# Fitting a helical minibinder to a cyclophilin-like domain

The surface this binder covers is a patch of aromatic and aliphatic side chains, mostly on strands, bordered by loops and polar groups. It belongs to a cyclophilin TM1367-like domain-containing protein from Fonsibacter, and the binder is a 94-residue helical miniprotein. All structures and binding outcomes here are computed, not measured.

Target: MLLKFDNFEIKLNLDKSETALKLAKLSSFKAQINTWGEEIYFETTNLGIKPDKNARDIVTFGEVAYWCEGHSIAIGFGKTPVSIDNEIRLVSKVNVFATFFTSAKILNNLKKLDNNHRVNVIM

Starting binder: MSERERRRRRRRLRDLRGILRFLRHFRRAYDRDPDNRANSRSFREEIRELLRRFRRKIRDEPGDDDEELRALYRAILAEARFFLKIVDRALRRR

Here is the predicted structure of the unmutated complex.
Amino acid sequence: MLLKFDNFEIKLNLDKSETALKLAKLSSFKAQINTWGEEIYFETTNLGIKPDKNARDIVTFGEVAYWCEGHSIAIGFGKTPVSIDNEIRLVSKVNVFATFFTSAKILNNLKKLDNNHRVNVIM
Amino acid sequence: MSERERRRRRRRLRDLRGILRFLRHFRRAYDRDPDNRANSRSFREEIRELLRRFRRKIRDEPGDDDEELRALYRAILAEARFFLKIVDRALRRR
Repeated sequence: MLLKFDNFEIKLNLDKSETALKLAKLSSFKAQINTWGEEIYFETTNLGIKPDKNARDIVTFGEVAYWCEGHSIAIGFGKTPVSIDNEIRLVSKVNVFATFFTSAKILNNLKKLDNNHRVNVIM
Repeated sequence: MSERERRRRRRRLRDLRGILRFLRHFRRAYDRDPDNRANSRSFREEIRELLRRFRRKIRDEPGDDDEELRALYRAILAEARFFLKIVDRALRRR
């Protein structure tokens, strides 16, 4: 799975979770970016994905998570409106299903995204 | 106002607009998915936690004399309270 943005891209390394297997069956699609402090999320179709036993509301930069209630892929890269200290906290428990190699360039580009941007998800 | 202060204010406004957009998105997700409605207790807890954290942020940075910030505070509180009423009503029907 490759996330293409206007000026950069992120290659995802999917794990073997049920969440990752379901998402891997998607065709390529485009979505509008949403922000939540220093987190982006964008919707998928409803795949019936539910929180798994390892679901958690705190992630690290380099993890890609699925927010089941909002049918959305999420990437946290800093403080959100519900963070305590420097944690990357989401509003709900999420399924981490992928990782990517981080860099300062990727971090800086993620910080520039807003609701006027789109992502092209290439399977 | 210094350039640093203007930049901090712009970031704060962007974050507040993001919170408002998130609450509207979260309510739409609740309304359109029967599985979310079946999980109303979890939604109530999440909205209450978000409200509690947001009220703390307002108390710490009240935005006195800044009508644009205060208008966003009011809109976020109104959206969260409205959503909580919908969820509470659904739980009372059970």

The binder's first helix lies across target Trp36, Tyr41, Trp67 and Val91. A connecting loop reaches target His71, and the second helix runs past target Glu69 toward Val82. Each candidate makes one or two swaps in the current lead, initially the starting design. Target residues are labelled as such, and all others belong to the binder.

## Where the two helices meet the target

The first candidate combines His25→Phe and Glu46→Met. His25 rests against target Tyr41, Glu43 and Trp67, hydrogen bonding to the glutamate. Glu46 hydrogen bonds to target Ser92 but sits near the like charge of target Glu69. In terms of binding, the pair presumably leaves the binder far inferior to the current lead. Phe25 adds target Gly70 and Met46 touches target Val91 and Ser92, but both hydrogen bonds go, and Asp33 loses target His71. Either swap could be responsible.

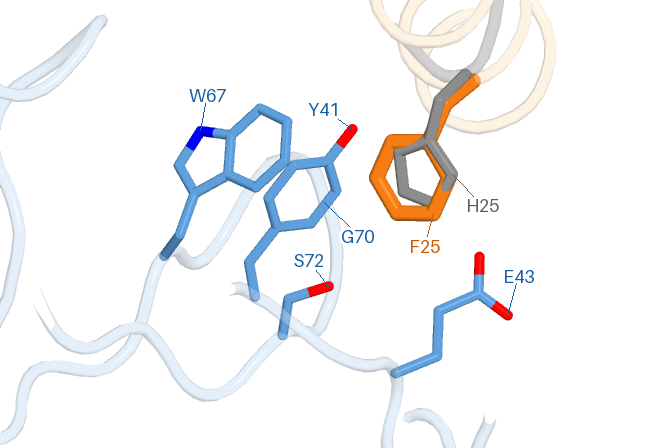
His25→Phe near target Tyr41, Glu43, Trp67 and Gly70, with the old side chain in gray, the new one in orange and target residues in blue. Throughout, dashed lines are the polar contacts of just the one model drawn; some don't hold up in repeat predictions, and the text doesn't count them.

Next, Glu46→Val alone replaces that partner of target Ser92. It is predicted to reduce affinity sharply. Valine touches only target Val91, and Asp33 again lets go of target His71. In this setting, relieving the charge repulsion apparently does not pay for the lost contacts.

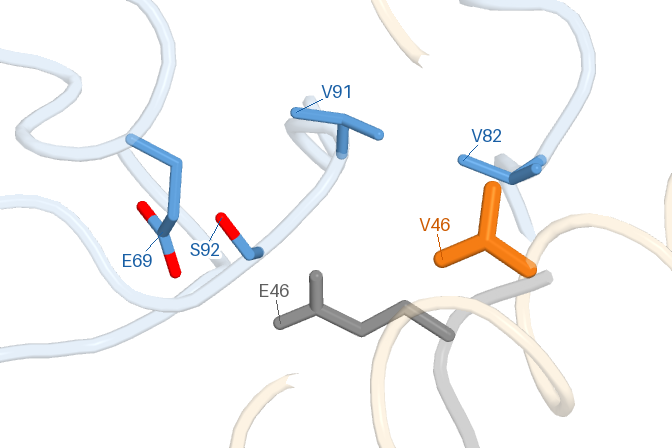
Glu46→Val beside target Glu69, Val91 and Ser92.

Leu50→Ile reshapes a side chain lying against target Trp36, while Arg94→Gln changes a terminal residue with no lasting target contact. This variant should bind more tightly than the current lead. Ile50 reaches target Val91 as well as Trp36, and new hydrogen bonds link Arg21 to target Asn115 and Arg53 to the backbone of target Ser83. Isoleucine's branching may suit this hydrophobic spot, though neither swap is isolated. Both are carried forward.

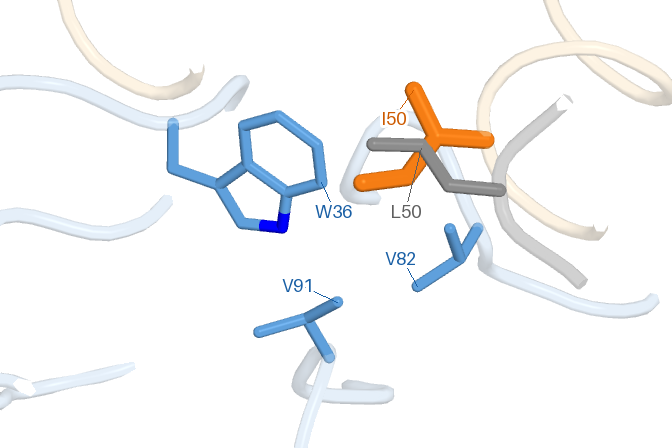
Leu50→Ile beside target Trp36, Val82 and Val91.

Asp33→Gly removes the loop's hydrogen bond to target His71, and Ile50→Leu restores leucine beside target Trp36 and Val91. The binder bearing both is predicted to engage the target far less tightly than the current lead. The model cannot place it reliably. Since the starting design docks with Leu50, suspicion falls on glycine, which may loosen the loop.

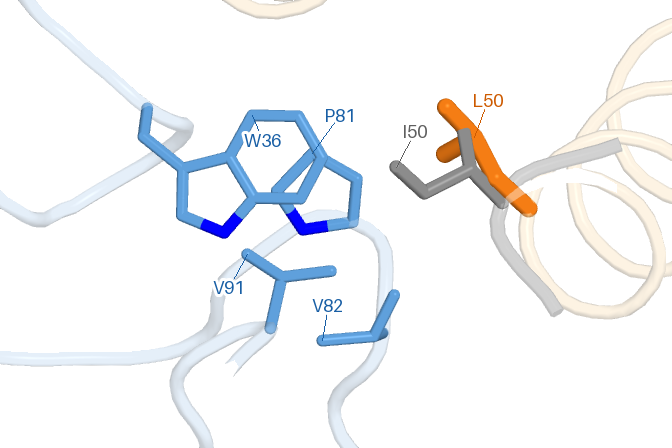
Ile50→Leu near target Trp36, Val82 and Val91.

## The aromatic patch and its polar rim

Phe22→Trp enlarges a ring nestled among target Trp36, Tyr41, Trp67 and Val91, and Asp35→His replaces a salt bridge to target Lys50. Together they presumably make a much weaker binder than the current lead. Trp22 loses target Tyr41, His35 merely touches the lysine, and His25 loses its bond to target Glu43. An oversized ring and a missing charge are both plausible causes.

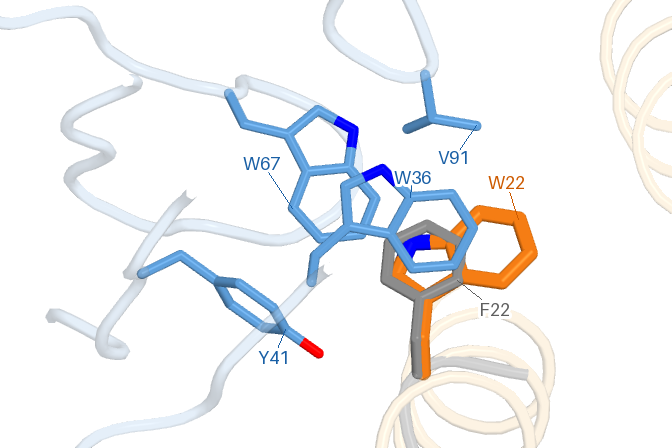
Phe22→Trp among target Trp36, Tyr41, Trp67 and Val91.

Arg21→Leu replaces a hydrogen bond donor to target Asn115, and Phe43→Tyr adds a hydroxyl to a ring against target Glu69. The combination is predicted to be roughly neutral for affinity. Leu21 still touches the asparagine, Tyr43 only grazes the glutamate, and His25 trades target Glu43 and Trp67 for Asn34. Gains and losses may cancel, and the current lead stays.

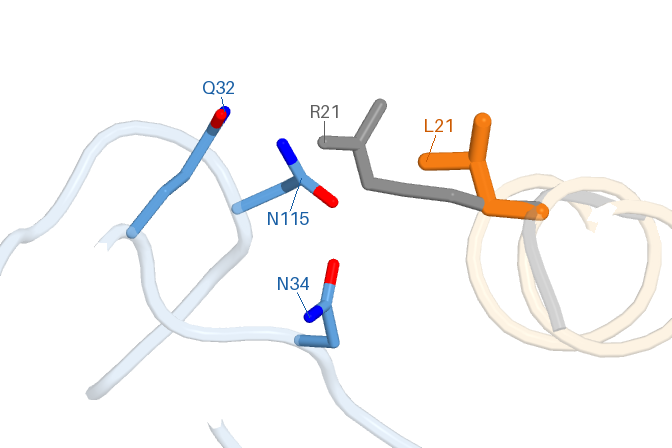
Arg21→Leu near target Gln32, Asn34 and Asn115.

Asp33→Thr changes the partner of target His71, alongside Glu49→Ser at a position with no persistent target contact. This variant should bind much less tightly than the current lead. No dependable pose emerges. Losing the aspartate is the more obvious suspect, although serine could also weaken the second helix.

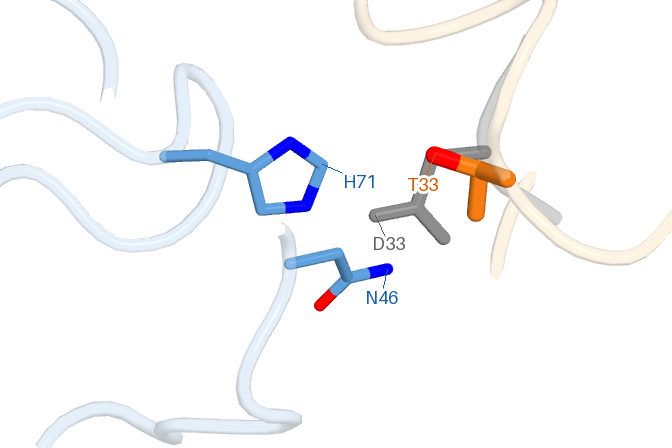
Asp33→Thr near target Asn46 and His71.

His25→Phe now comes alone, replacing the ring that lies against target Tyr41 and Trp67 and hydrogen bonds to target Glu43. The binder bearing it is predicted to engage the target more tightly, and it becomes the current lead. Phe25 keeps those neighbours and adds target Gly70. A larger, nonpolar ring seems worth more here than the hydrogen bond. The first candidate's loss may therefore have come from Met46, though its background differed too.

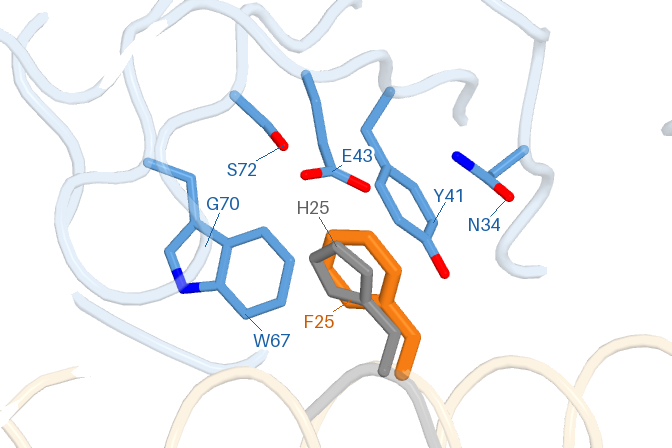
His25→Phe beside target Tyr41, Glu43, Trp67 and Gly70.

## From the patch to the target's proline loop

Phe25→His reverses that swap beside target Tyr41, Glu43, Trp67 and Gly70. With it comes Arg53→His, replacing a side chain that hydrogen bonds to the backbone of target Val82 and Ser83. The pair is presumably inferior to the current lead for binding. His25 only brushes target Tyr41 and Glu43, and His53 touches target Val82 without the hydrogen bonds. Both losses may contribute.

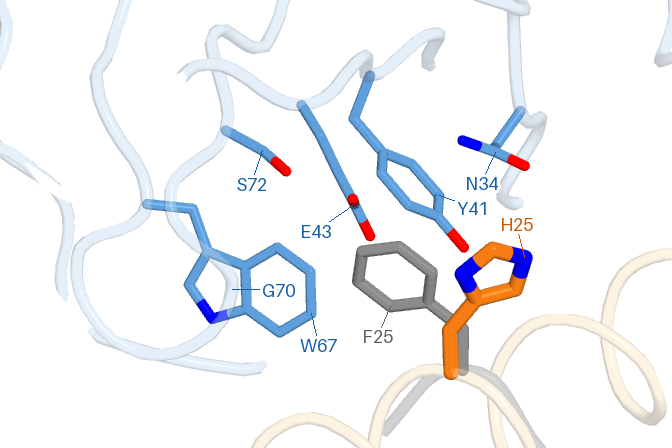
Phe25→His beside target Tyr41, Glu43, Trp67 and Gly70.

Arg53→Tyr changes only that link to target Val82 and Ser83. It is predicted to reduce affinity. Tyrosine lies against target Pro81 and Val82 but forms neither backbone bond. Arginine's long reach and hydrogen bond donors probably suit this loop better than a ring does.

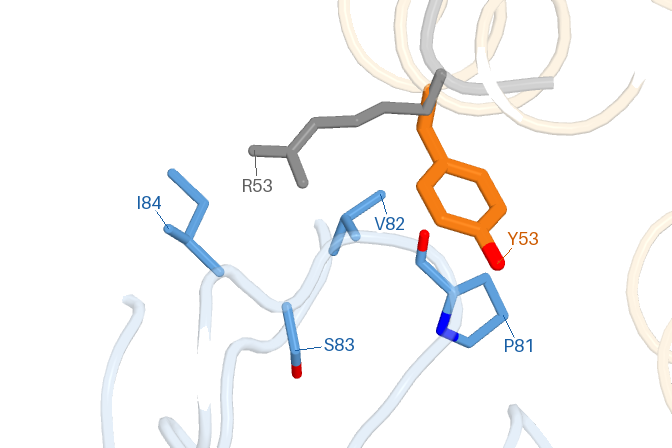
Arg53→Tyr along target Pro81, Val82, Ser83 and Ile84.

Ile19→Glu puts a charge where isoleucine touches target Pro81, and Phe26→Trp enlarges a ring against target Trp67. This variant should bind far less tightly than the current lead. It docks differently, with Glu19 hydrogen bonding to target Gln32 and Trp26 among target Trp36, Tyr41, Trp67 and Val91. Those are Phe22's usual neighbours, suggesting that the first helix has slipped out of register.

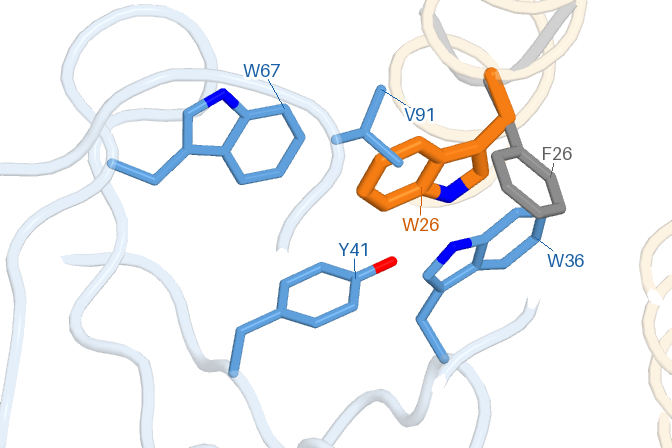
Phe26→Trp near target Trp36, Tyr41, Trp67 and Val91, with the old binder laid onto the new pose.

Gly18→Ser adds a side chain where the helix skims target Thr35, and Phe22→Met replaces the ring in the middle of the aromatic patch. The binder bearing both is predicted to engage the target much less tightly than the current lead. Its position becomes uncertain. Flexible methionine may be a poor substitute for a flat ring, or serine may crowd a close approach.

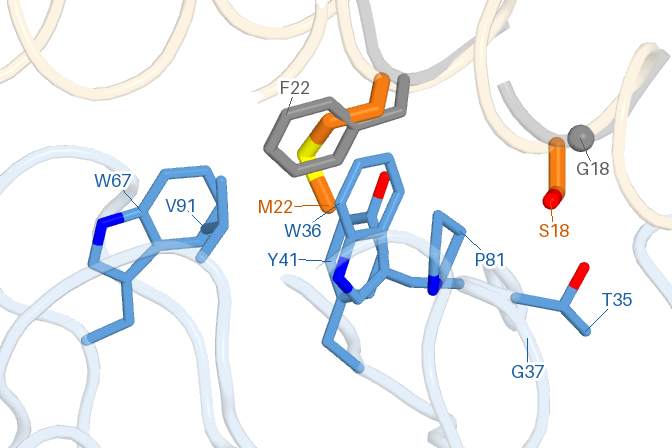
Phe22→Met and Gly18→Ser near target Thr35, Trp36, Tyr41, Trp67 and Val91.

Ile19→Ser shrinks the contact with target Pro81. It is paired with Glu46→Val, replacing the acid that touches target Val91 and Ser92 near Glu69. In terms of binding, the pair is presumably superior to the current lead, and both swaps are kept. Ser19 only grazes target Trp36 and Pro81, and Val46 scarcely reaches target Val91, so new contacts don't explain the gain. Removing charge repulsion may help, but the same valine fared very poorly in the starting design. Its effect may depend on Ser19 or the swaps adopted since.

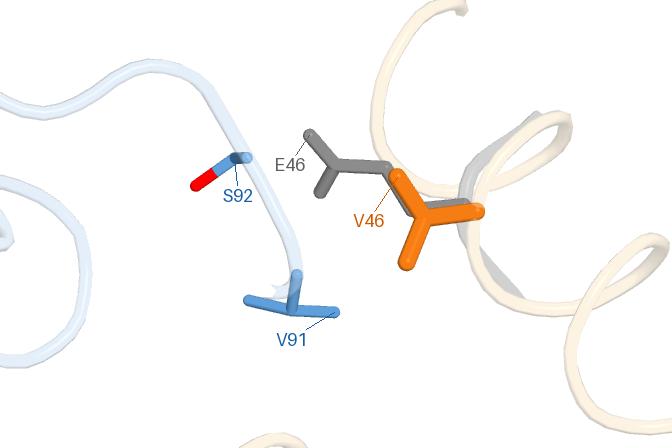
Glu46→Val beside target Val91 and Ser92.

## The hydrophobic centre and the connecting loop

Asp33→Thr again replaces the partner of target His71, this time with Ile50→Phe against target Trp36. The variant is predicted to lower affinity relative to the current lead. The binder shifts, with Phe50 touching target Trp36 and Val91, Thr33 hardly reaching the histidine, and Asp35 losing its salt bridge. Either extra bulk or a loosened loop could explain the movement.

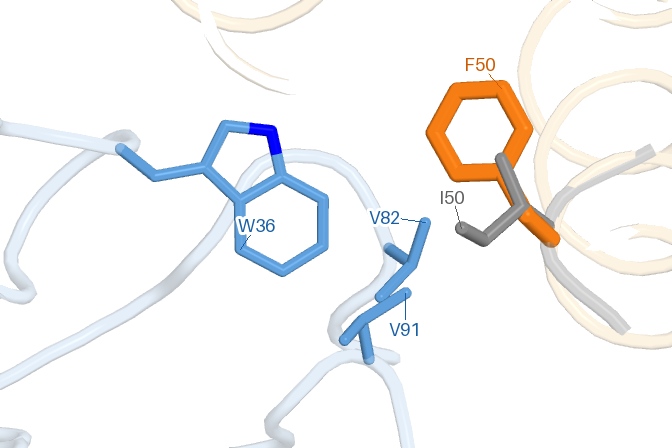
Ile50→Phe near target Trp36, Val82 and Val91, with the old binder laid onto the new pose.

Phe22→Leu alone changes the ring among target Trp36, Tyr41, Trp67 and Val91. This variant should bind far less tightly than the current lead. Leucine keeps the same neighbours, yet Asp33, Asp35 and Asn36 lose their polar links to target His71, Lys50 and the Glu69 backbone, respectively. Phenylalanine's shape may seat the helix so that those distant bonds can form.

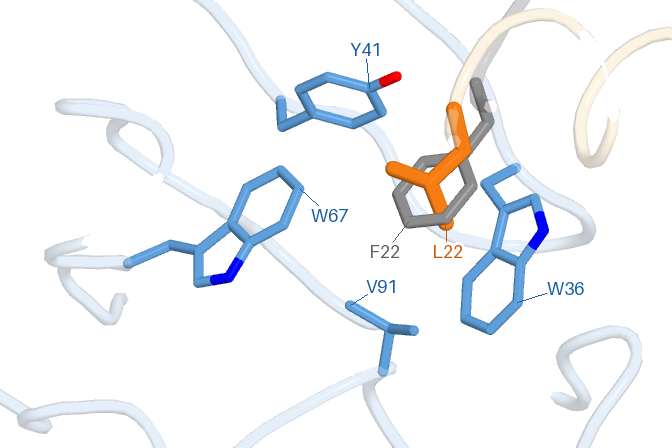
Phe22→Leu among target Trp36, Tyr41, Trp67 and Val91.

Phe22→Leu returns in that pocket with Arg53→Leu, which replaces the hydrogen bond donor to target Val82 and Ser83. The binder bearing both is predicted to engage the target less tightly than the current lead. The same distant bonds vanish, and Leu53 keeps only nonpolar contact with target Val82. The contacts don't explain why the drop is smaller than with Leu22 alone.

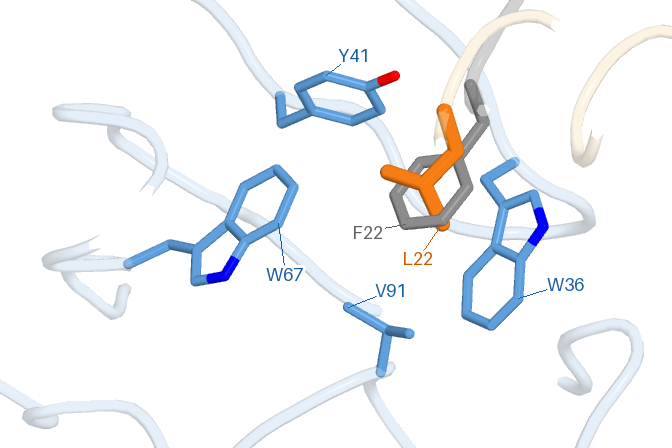
Phe22→Leu, from the double swap, beside target Trp36, Tyr41, Trp67 and Val91.

Asp33→Pro replaces the link to target His71, while Phe43→Tyr alters the ring against target Glu69. The pair presumably leaves binding far weaker than in the current lead. Tyr43 hydrogen bonds to the glutamate, but Asn36 loses hold of it and Pro33 makes no lasting contact. Tyrosine was tolerated in an earlier pair, so proline is the likelier cause, perhaps by reshaping the loop.

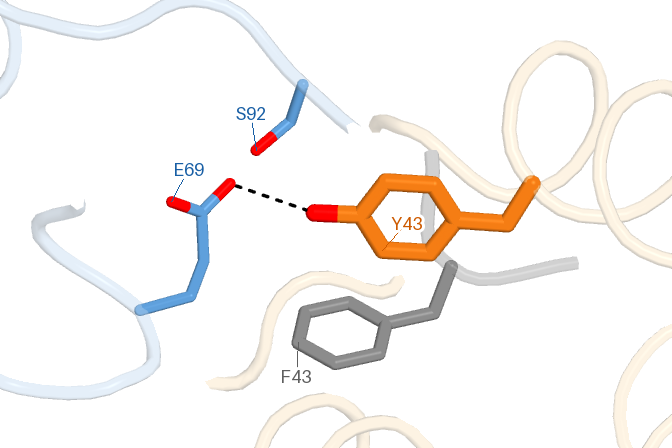
Phe43→Tyr near target Glu69 and Ser92.

Phe22→Glu puts an acid in the aromatic pocket, and Asp33→Gln lengthens and neutralizes the partner of target His71. The variant is predicted to reduce affinity greatly against the current lead. The binder adopts another pose, with Glu22 just brushing target Tyr41 and Gln33 moving to target Glu69 and Ser92. Burying a charge among nonpolar groups is probably costly, though the loop swap may share the blame.

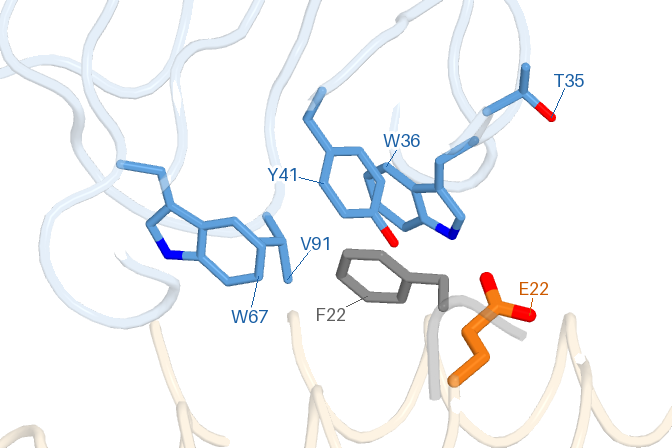
Phe22→Glu near target Trp36, Tyr41, Trp67 and Val91.

## What this target wants from a binder

The best design overall carries Ile19→Ser, His25→Phe, Glu46→Val, Leu50→Ile and Arg94→Gln. It has a confidently modelled interface and is predicted to bind far more tightly than the starting design.

Final binder: MSERERRRRRRRLRDLRGSLRFLRFFRRAYDRDPDNRANSRSFREVIREILRRFRRKIRDEPGDDDEELRALYRAILAEARFFLKIVDRALRRQ

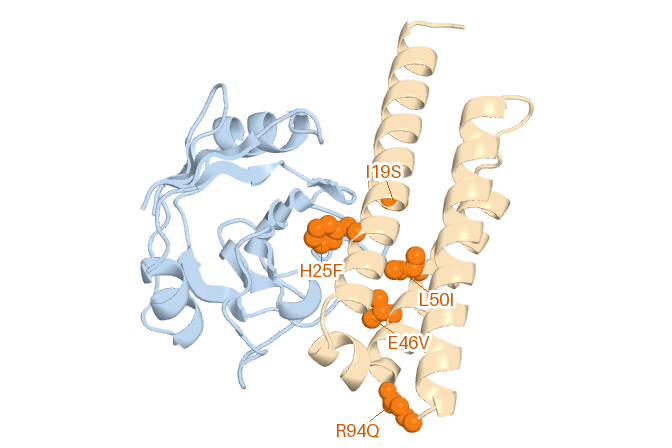
The final complex, with the target in pale blue, the binder in pale orange and side chains that differ from the start as orange spheres.

The predictions favor phenylalanine at positions 22 and 25, each supported by a single swap. Phe22 sits among target Trp36, Tyr41, Trp67 and Val91, and Phe25 extends the cover to target Gly70. Phe26 and the branched Ile50 complete this hydrophobic centre, while Phe43 rests against target Glu69.

Around it, the predictions favor keeping Arg53 for the backbone of target Val82 and Ser83, and Asp33 for target His71. Every candidate replacing Asp33 fares worse, though each also carries a second swap. The final model retains salt bridges from Arg32 to target Glu43 and from Asp35 to target Lys50, plus Asn36's bond to the target Glu69 backbone, but none is tested alone. Arg21's bond to target Asn115 looks more negotiable.

The predictions argue against leucine at 22, tyrosine at 53 and, on the evidence of paired swaps, larger rings at 22, 26 or 50 and acids at 19 or 22. They favor the small Ser19 and Val46 together in the final background, so valine at 46 should not be treated as a gain on its own.